# Shaping a nanobody against Haloferax volcanii 6-phosphogluconate dehydrogenase

Our target is the NAD(+)-dependent, decarboxylating 6-phosphogluconate dehydrogenase (gndA) of Haloferax volcanii: MQLGVIGLGRMGRIVVDRVLDAGHEVVAFDLSAEAVAAAADAGAEPADSVADLVDRLGDDKRIWLMVPAGDAVDATLDDLDPHLDGDDVVVDGGNSHFEESVRRAEACSAAYLDCGTSGGPAGAELGFSLMVGGPQWAYDELTPVFDAVATGPDGHGHMGDSGSGHYVKMVHNGVEYALMQAYGEGFELLAEGRYDLDLESVAKTWNNGAVIRSWLLELCEEAFREEGSDLGDVDDHVAGGSTGTWTVQEALEQEVPVPLIYQSLAERFGSRADDRFSRRLANRLRYGFGRHEVARKDD

Our starting binder is a 127-residue nanobody: QVQLVETGGGLVQPGGSLRLSCTASGFTFSKYAMNWVRQAPGKGLEWLSGISWSGGSTSYADSVKGRFTISRDNAKNTLYLQMNSLQPDDTAVYFCARTYYTTYDESGYSKYSFDYWGQGTQVTVSS

Predicted complex (target, then binder):
């Protein structure tokens, strides 16, 4: 089929390359002419604007967005919407908050699929895991494209109504935060514990038959191989946290307890501070309490 | 070496119009998206408008939508900003800036920044 792709960063280019390799046609646009030229060298048809991209697509347009979350999505939809109708399909493959995806689905003249995309740059070789929300018929129409972009036929799925794709992806990232924290704590205990251990060997052994095996654990093994068991000069400042914050906010709204996800997010926030006011006050209160106790006894 | 030179600023009365120009050299102008950004006295930078490398797609901040029009002439390596219905709070230094595609956000999606800026041109809206 013919697919329009808007947004040709690393992730957008993976989509283009995989769709082309599956024998589909791509019309590609990005604000960067260099990005468009690179996609054209790979076999895509270049477009010089959103309007030009739409004009190059046939009837029943199929358009995949790989632009940054936020205003870029809305700006792109504003450019597209005058050219779209209810037979067209737009896929939002970015990292938008699920409520924004619901709003966009309601406002969009085309059918709108929110597609949570997991796998990062490794998706070039492995394909992605795709969590898709929106109308069932639109999902079904794009199955050949999802097959090309995903790891395989089981690497994509229709999650439910509009917003459910980005919602499931958000929750996935919340779980990921908790797993990363749990692995981190376990390996820290091993590193600082009573035995002198080769943590690459531990991670490898665990990932070959233990119940906690995972892709994250494979990355742990790789990290210890590359940095050593002491992690070399890797810093303890952990950036990010937006999707974990969204997960916790949603859990609070729904009154569903997620204490491990919440605590993992708090640990990330704590990693960014060298001098905690709360601990300084606690230390001062210990001194104040002790002196207060002595003074009360002499009264 | 990359250079961006803004011209066309000046003093104008409220309700008036100005057309700013930005002449580019030292790079292939037609390969880059371009932007207008302003800085009012004592304030931070405010993005106003952007235009795709071909000129086919434009975007505007809400504060200038309907009053300002961005355009480009790739044959002349020149970016334009037509400013109509100017008001005193439009008083600022106006910069042209080149969009630069260098990196990805933490999830691997495109991240755009402005790598080269002009020296700016002063626009003053006053009676």
């Amino acid at each position: 089929m013919q697919l329009g792709v808007i947004g040709l960063g690393r992730m957008g280019r993976i989509v283009v390359d995989r769709v082309l390799d599956a024998g589909h046609e791509v019309v590609a646009f990005d604000l960067s002419a260099e990005a468009v030229a690179a996609a054209a060298d790979a076999g895509a048809e270049p477009a010089d604007s959103v309007a030009d991209l739409v004009d190059r697509l046939g009837d029943d347009k199929r358009i995949w967005l790989m632009v940054p979350a936020g205003d870029a999505v809305d700006a792109t939809l504003d450019d597209l919407d005058p050219h779209l109708d209810g037979d067209d399909v737009v896929v939002d493959g970015g990292n938008s908050h699920f409520e924004e995806s619901v709003r966009r689905a309601e406002a969009c003249s085309a059918a709108y699929l929110d597609c949570g995309t997991s796998g990062g740059p490794a998706g070039a070789e492995l394909g992605f895991s795709l969590m898709v929300g929106g109308p069932q018929w639109a999902y079904d129409e794009l199955t050949p494209v999802f097959d090309a972009v995903a790891t395989g036929p089981d690497g994509h799925g229709h999650m439910g109504d509009s917003g459910s794709g980005h919602y499931v992806k958000m929750v996935h990232n919340g779980v990921e935060y908790a797993l990363m924290q749990a692995y981190g704590e376990g390996f820290e205990l091993l590193a600082e514990g009573r035995y002198d251990l080769d943590l690459e060997s531990v991670a490898k052994t665990w990932n070959n038959g233990a119940v906690i095996r995972s892709w994250l654990l494979e990355l742990c093994e790789e990290a210890f191989r590359e940095e050593g068991s002491d992690l070399g000069d890797v810093d303890d400042h952990v950036a990010g946290g937006s999707t974990g914050t969204w997960t916790v906010q949603e859990a609070l709204e729904q009154e569903v307890p997620v204490p491990l996800i919440y605590q993992s997010l708090a640990e990330r926030f704590g990693s960014r501070a060298d001098d905690r006011f709360s601990r300084r006050l606690a230390n001062r209160l210990r001194y104040g309490f002790g002196r207060h106790e002595v003074a009360r006894k002499d009264d | 070496q990359v250079q961006l030179v803004e011209t066309g600023g000046g003093l104008v009365q409220p309700g008036g119009s100005l057309r700013l120009s930005c002449t580019a050299s030292g790079f292939t102008f037609s390969k880059y998206a371009m932007n207008w950004v302003r800085q009012a006295p004592g304030k931070g930078l405010e993005w106003l408008s952007g235009i795709s490398w071909s000129g086919g797609s434009t975007s505007y901040a809400d504060s200038v939508k309907g009053r300002f029009t961005i355009s480009r002439d790739n044959a002349k390596n020149t970016l334009y900003l037509q400013m109509n219905s100017l008001q005193p709070d439009d008083t600022a230094v106006y910069f042209c800036a080149r969009t630069y595609y260098t990196t990805y956000d933490e999830s691997g999606y495109s991240k755009y920044s402005f790598d080269y800026w002009g020296q700016g041109t002063q626009v003053t809206v006053s009676s």

The site includes the target's loop residues G9, D30 to S32, A47 to S49, M66 to P68 and G93 to N95, with helices contributing R10, M11, D78 and D79, among others. Numbering runs sequentially along each chain, without an antibody scheme. Every structure and binding effect here is computed, and none is measured.

Each candidate makes its swaps in the parent sequence, the best design so far.

## 1. G50L

We begin with G50L in CDR2. The starting nanobody has no reliable placement, so we cannot say what the glycine touches. This candidate scores far above it and becomes the parent sequence. Binder L50 rests against target L31, and this hydrophobic pairing probably supplies an anchor that glycine cannot.

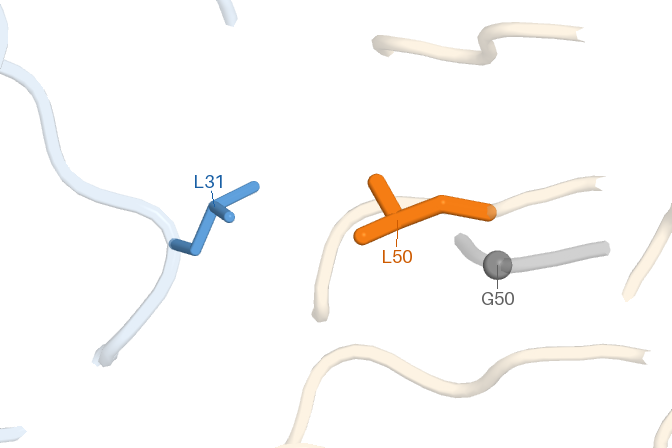
G50L beside target L31, with the old residue in gray, the new one in orange and the target in blue. Only one of the repeated predictions is pictured each time, with dashes for its possible hydrogen bonds; the discussion ignores those that don't recur across predictions.

## 2. S59Y/Y101F

Binder S59, in CDR2, grazes target A75. Binder Y101, in CDR3, lies against target D30 and S32 and hydrogen-bonds to D30. With both swapped, the prediction is about level, and the parent sequence stays. The new tyrosine meets target A75 and hydrogen-bonds to D79, while the phenylalanine, lacking a hydroxyl, keeps only S32. Gains and losses may cancel.

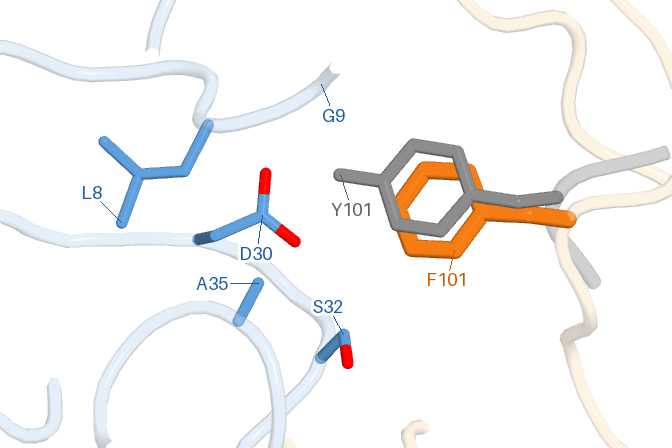
Y101F with target G9, D30 and S32.

## 3. S57T/T103E/S110R/K111T

In CDR2, S57 hydrogen-bonds to the backbone of target V50. In CDR3, S110 brushes target G9, R10 and P68, while T103 and K111 have no lasting partners. The candidate ranks lower and is dropped. Binder T57 keeps the backbone bond and R110 forms a salt bridge with target D30, but CDR1 and CDR2 lose some packing along target L31 to A33. That loss may outweigh the bridge, though no single swap can be blamed.

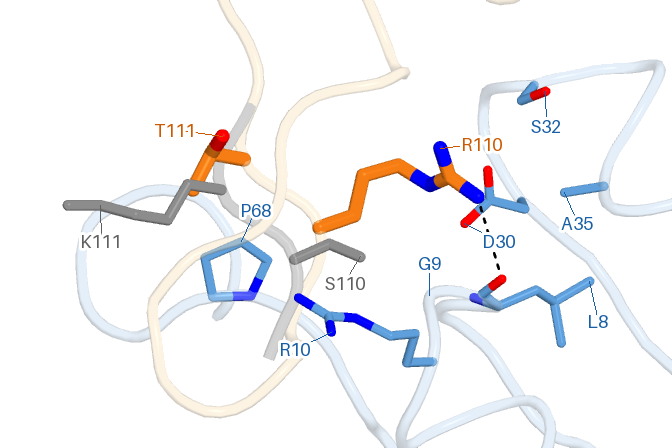
S110R and K111T near target L8, G9, D30 and P68.

## 4. Y100T/E106D/Y116V

Of these CDR3 residues, only E106 holds the target, through hydrogen bonds to Y177 and the G241 backbone and a salt bridge to R268. The ranking hardly moves, so we keep the parent sequence. The shorter aspartate loses those bonds, while binder K31 gains a salt bridge to target E34. Either the glutamate's bonds matter little or other changes compensate.

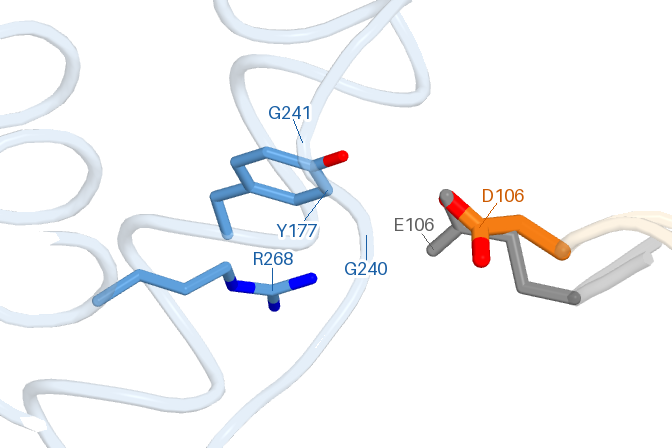
E106D with target Y177, G240, G241 and R268.

## 5. S107T/S110V/K111T

In CDR3, S107 sits loosely by target M11, N95, G120, K169 and N173, and S110 by target G9, R10 and P68. Binder K111 has no steady contact. This candidate is predicted to bind far worse and is discarded. It has no dependable pose. Three beta-branched side chains might restrict the loop's shape, but we have no contacts to test that idea.

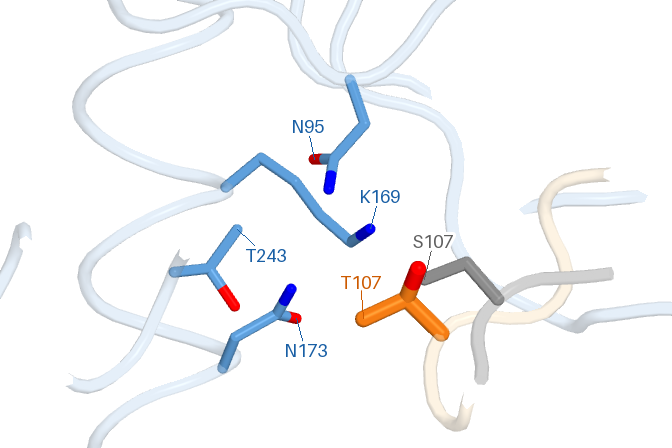
S107T with target N95, K169, N173 and T243.

## 6. D105E

Here we lengthen an acidic CDR3 residue that just reaches target N95. The result is roughly a tie, leaving the parent sequence in place. The glutamate skims target R10 instead, and binder W53 trades a backbone hydrogen bond for more packing. Neither acid seems to find a firm partner.

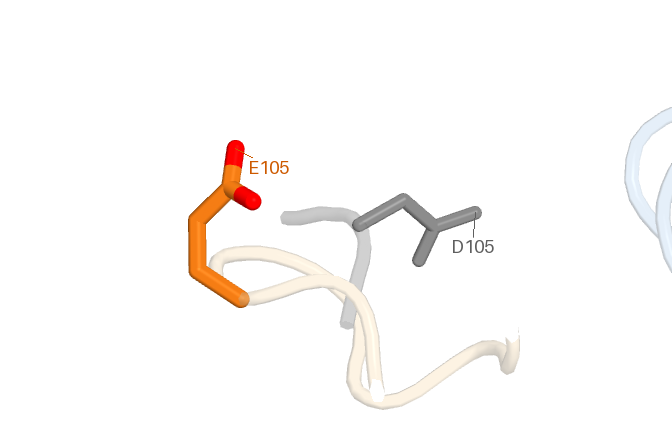
D105E, with the old binder laid onto the new pose and no target residue close enough to draw.

## 7. D105P/K111T

Again we swap D105, which grazes target N95, now together with the unengaged K111. The candidate comes out slightly ahead in the prediction, and both swaps carry forward. Binder P105 lightly touches target R10 and P121, and T111 touches target P68. Binder Y101 gains a hydrogen bond to the target's G9 backbone, while E106 loses its bonds to target Y177 and R268. Proline may favor a useful loop shape, but the small gain belongs to the pair.

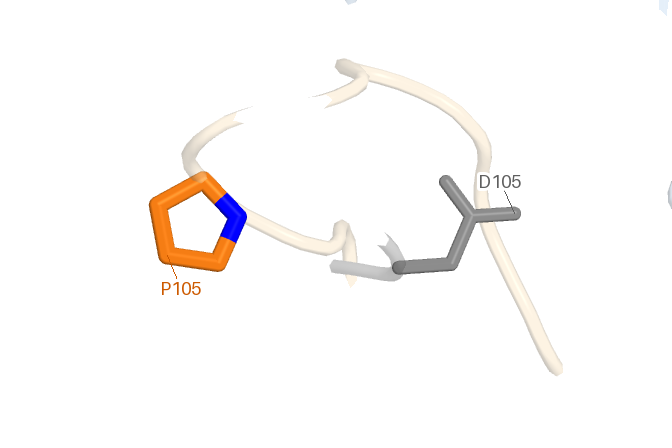
D105P, with the old binder overlaid on the new pose and no target residue within drawing range.

## 8. S107T

Binder S107 now brushes target M11, G120 and P121. With threonine there, the candidate scores about the same and is not adopted. The same light contacts remain, so the added methyl group apparently finds little to fill.

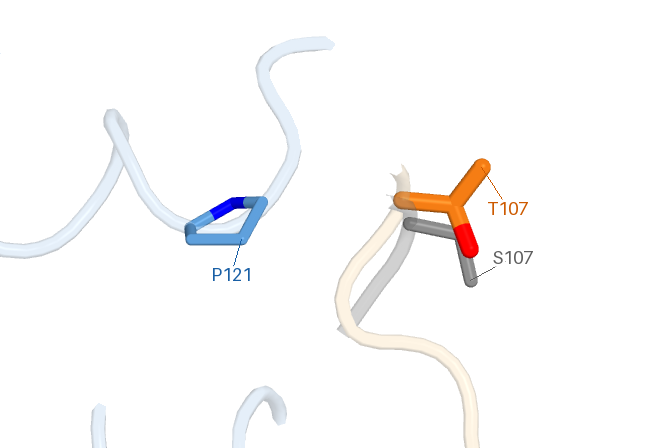
S107T beside target P121.

## 9. S110R/Y116V

Binder S110 skims target G9, R10 and P68, while Y116, at the end of CDR3, has no stable contact. This pair ranks far below the parent sequence and is set aside. The nanobody can no longer be placed with confidence, so contacts cannot tell us why.

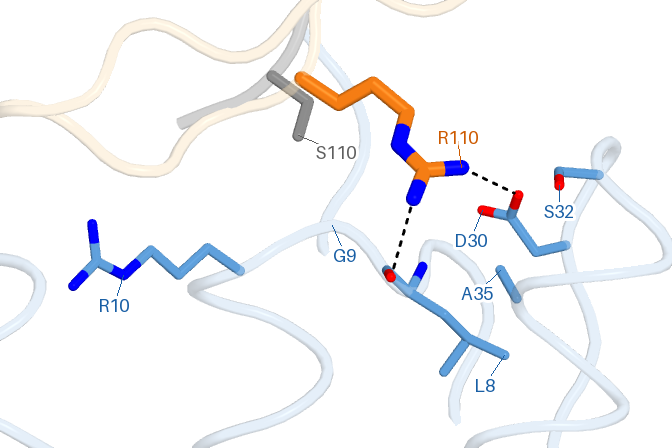
S110R with target G9, R10, D30 and S32.

## 10. S107T/S110R/S113T

Now three CDR3 serines change. S107 lies lightly against target M11, G120 and P121, S110 against target G9, R10 and P68, and S113 has no regular partner. The candidate falls far behind in the prediction, and we leave it. Its placement is uncertain. It shares S110R with the previous candidate, which makes that swap a suspect in this parent sequence without isolating it.

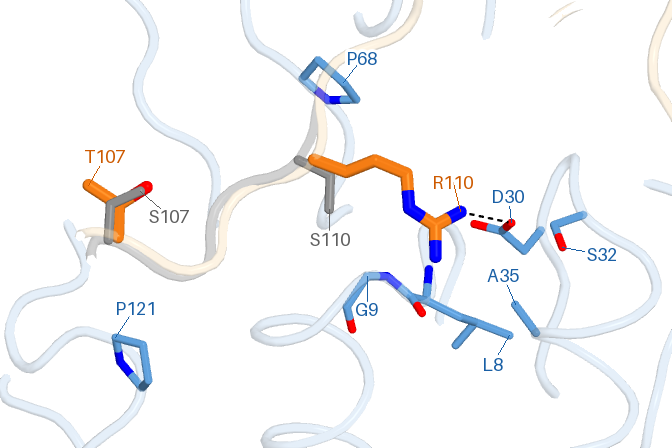
S110R and S107T with target G9, D30, P68 and P121.

## 11. S59Y/T103E/S107T

Binder T103 packs against target R10. Binder S59 only grazes target A75, as S107 does target M11, G120 and P121. Predicted binding is worse, so the parent sequence stands. Binder E103 forms a salt bridge with target R10, and Y59 settles onto target A75. However, binder Y101 loses its hydrogen bonds to target G9 and D30, which may cost more than the new charge pair returns.

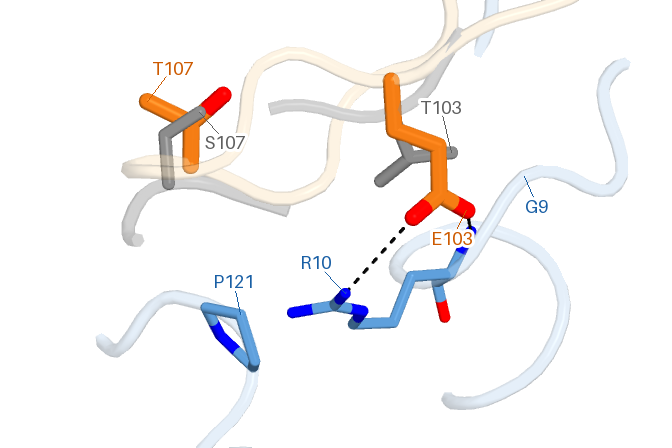
T103E and S107T near target G9, R10 and P121.

## 12. S52M/T58Q/E106F

All three old residues make glancing contacts: CDR2's S52 with target F29, L31 and D48, its T58 with target D79, and CDR3's E106 with target P121. The candidate scores far below the parent sequence and is dropped. No trustworthy pose emerges. Larger side chains might crowd the CDR2 face, but that is conjecture.

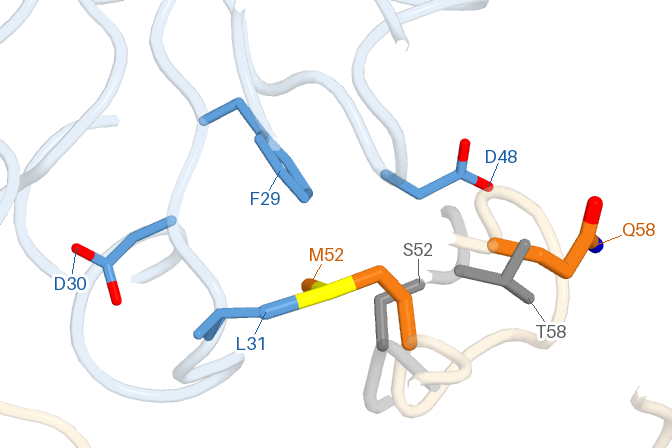
S52M and T58Q with target F29, D30, L31 and D48.

## 13. T99L/Y104N

Neither T99 nor Y104, both in CDR3, holds a steady contact with the target. The candidate ranks far higher and becomes the parent sequence. Binder L99 now presses on target L31, N104 stays unengaged, and binder K31 gains a backbone-to-backbone hydrogen bond with target A33. Fuller burial of the target's leucine is a plausible reason, although removing the tyrosine may contribute too.

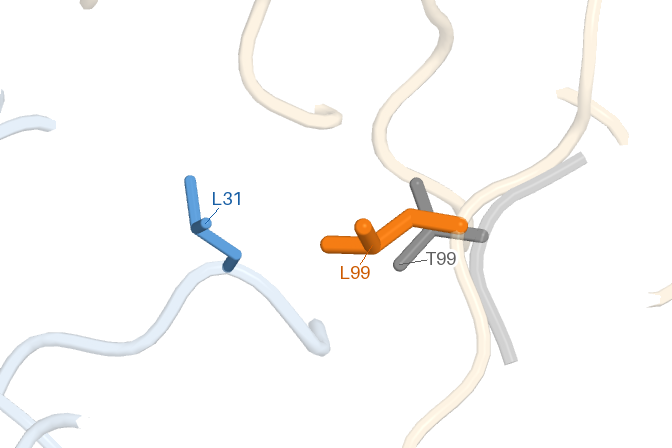
T99L beside target L31.

## 14. S110R

This time S110, in faint contact with target G9 and P68, changes alone. The prediction is essentially unchanged, and we keep the serine. The arginine lies against target G9 and forms a salt bridge with D30, while binder Y101 loses its hold on that aspartate. One partner seems to replace another. The earlier setbacks with arginine therefore probably depend on the accompanying swaps or the parent sequence.

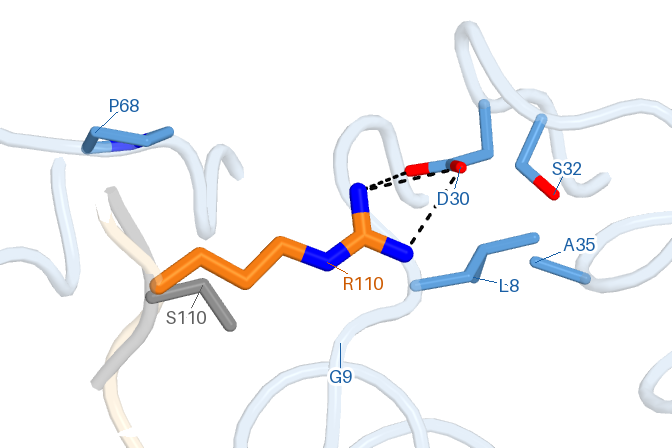
S110R with target G9, D30, S32 and P68.

## 15. T111I

Binder T111, in CDR3, just reaches target P68. Isoleucine ranks about level with it, so threonine stays. The new side chain still only brushes that proline, suggesting that this position is too peripheral to reward extra hydrophobic surface.

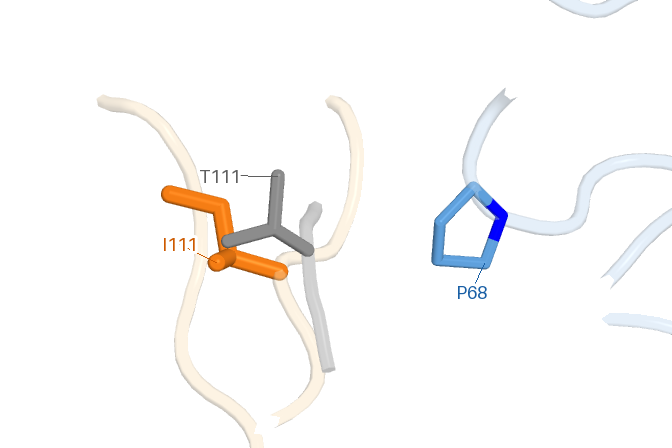
T111I beside target P68.

## What this target wants

The best design is candidate 13, which carries G50L/T99L/Y104N/D105P/K111T, has a confidently modelled interface and ranks far above the start: QVQLVETGGGLVQPGGSLRLSCTASGFTFSKYAMNWVRQAPGKGLEWLSLISWSGGSTSYADSVKGRFTISRDNAKNTLYLQMNSLQPDDTAVYFCARLYYTTNPESGYSTYSFDYWGQGTQVTVSS

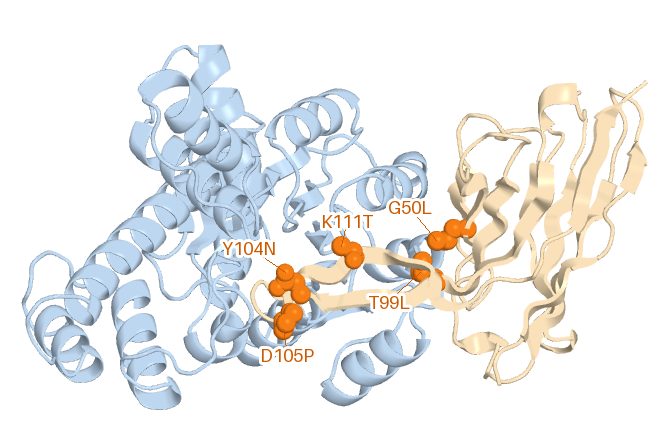
The final complex, with the target in pale blue, the binder in pale orange and side chains that differ from the start as orange spheres.

Above all, the predictions favor hydrophobic packing around target L31. Both large gains bring a leucine against it, at binder position 50 alone and at 99 together with Y104N. Binder A33, W53 and Y112 complete that cluster.

Around it, the favored design supplies polar partners. Binder K31, W53, S54 and S57 hydrogen-bond to the target backbone at A33, D30, D48 and V50, respectively. Binder Y101 hydrogen-bonds to target D30, and framework K65 pairs with target D78. The aromatic binder Y109 covers target M11, M66, G94 and N95. Proline at binder position 105 with threonine at 111 adds a slight predicted benefit.

The predictions give no reward for new salt bridges to target D30 or R10 that come with the loss of existing contacts. They also disfavor the combined enlargement of binder positions 52, 58 and 106, and every tested combination that replaces binder S110, where a small serine remains the safer choice.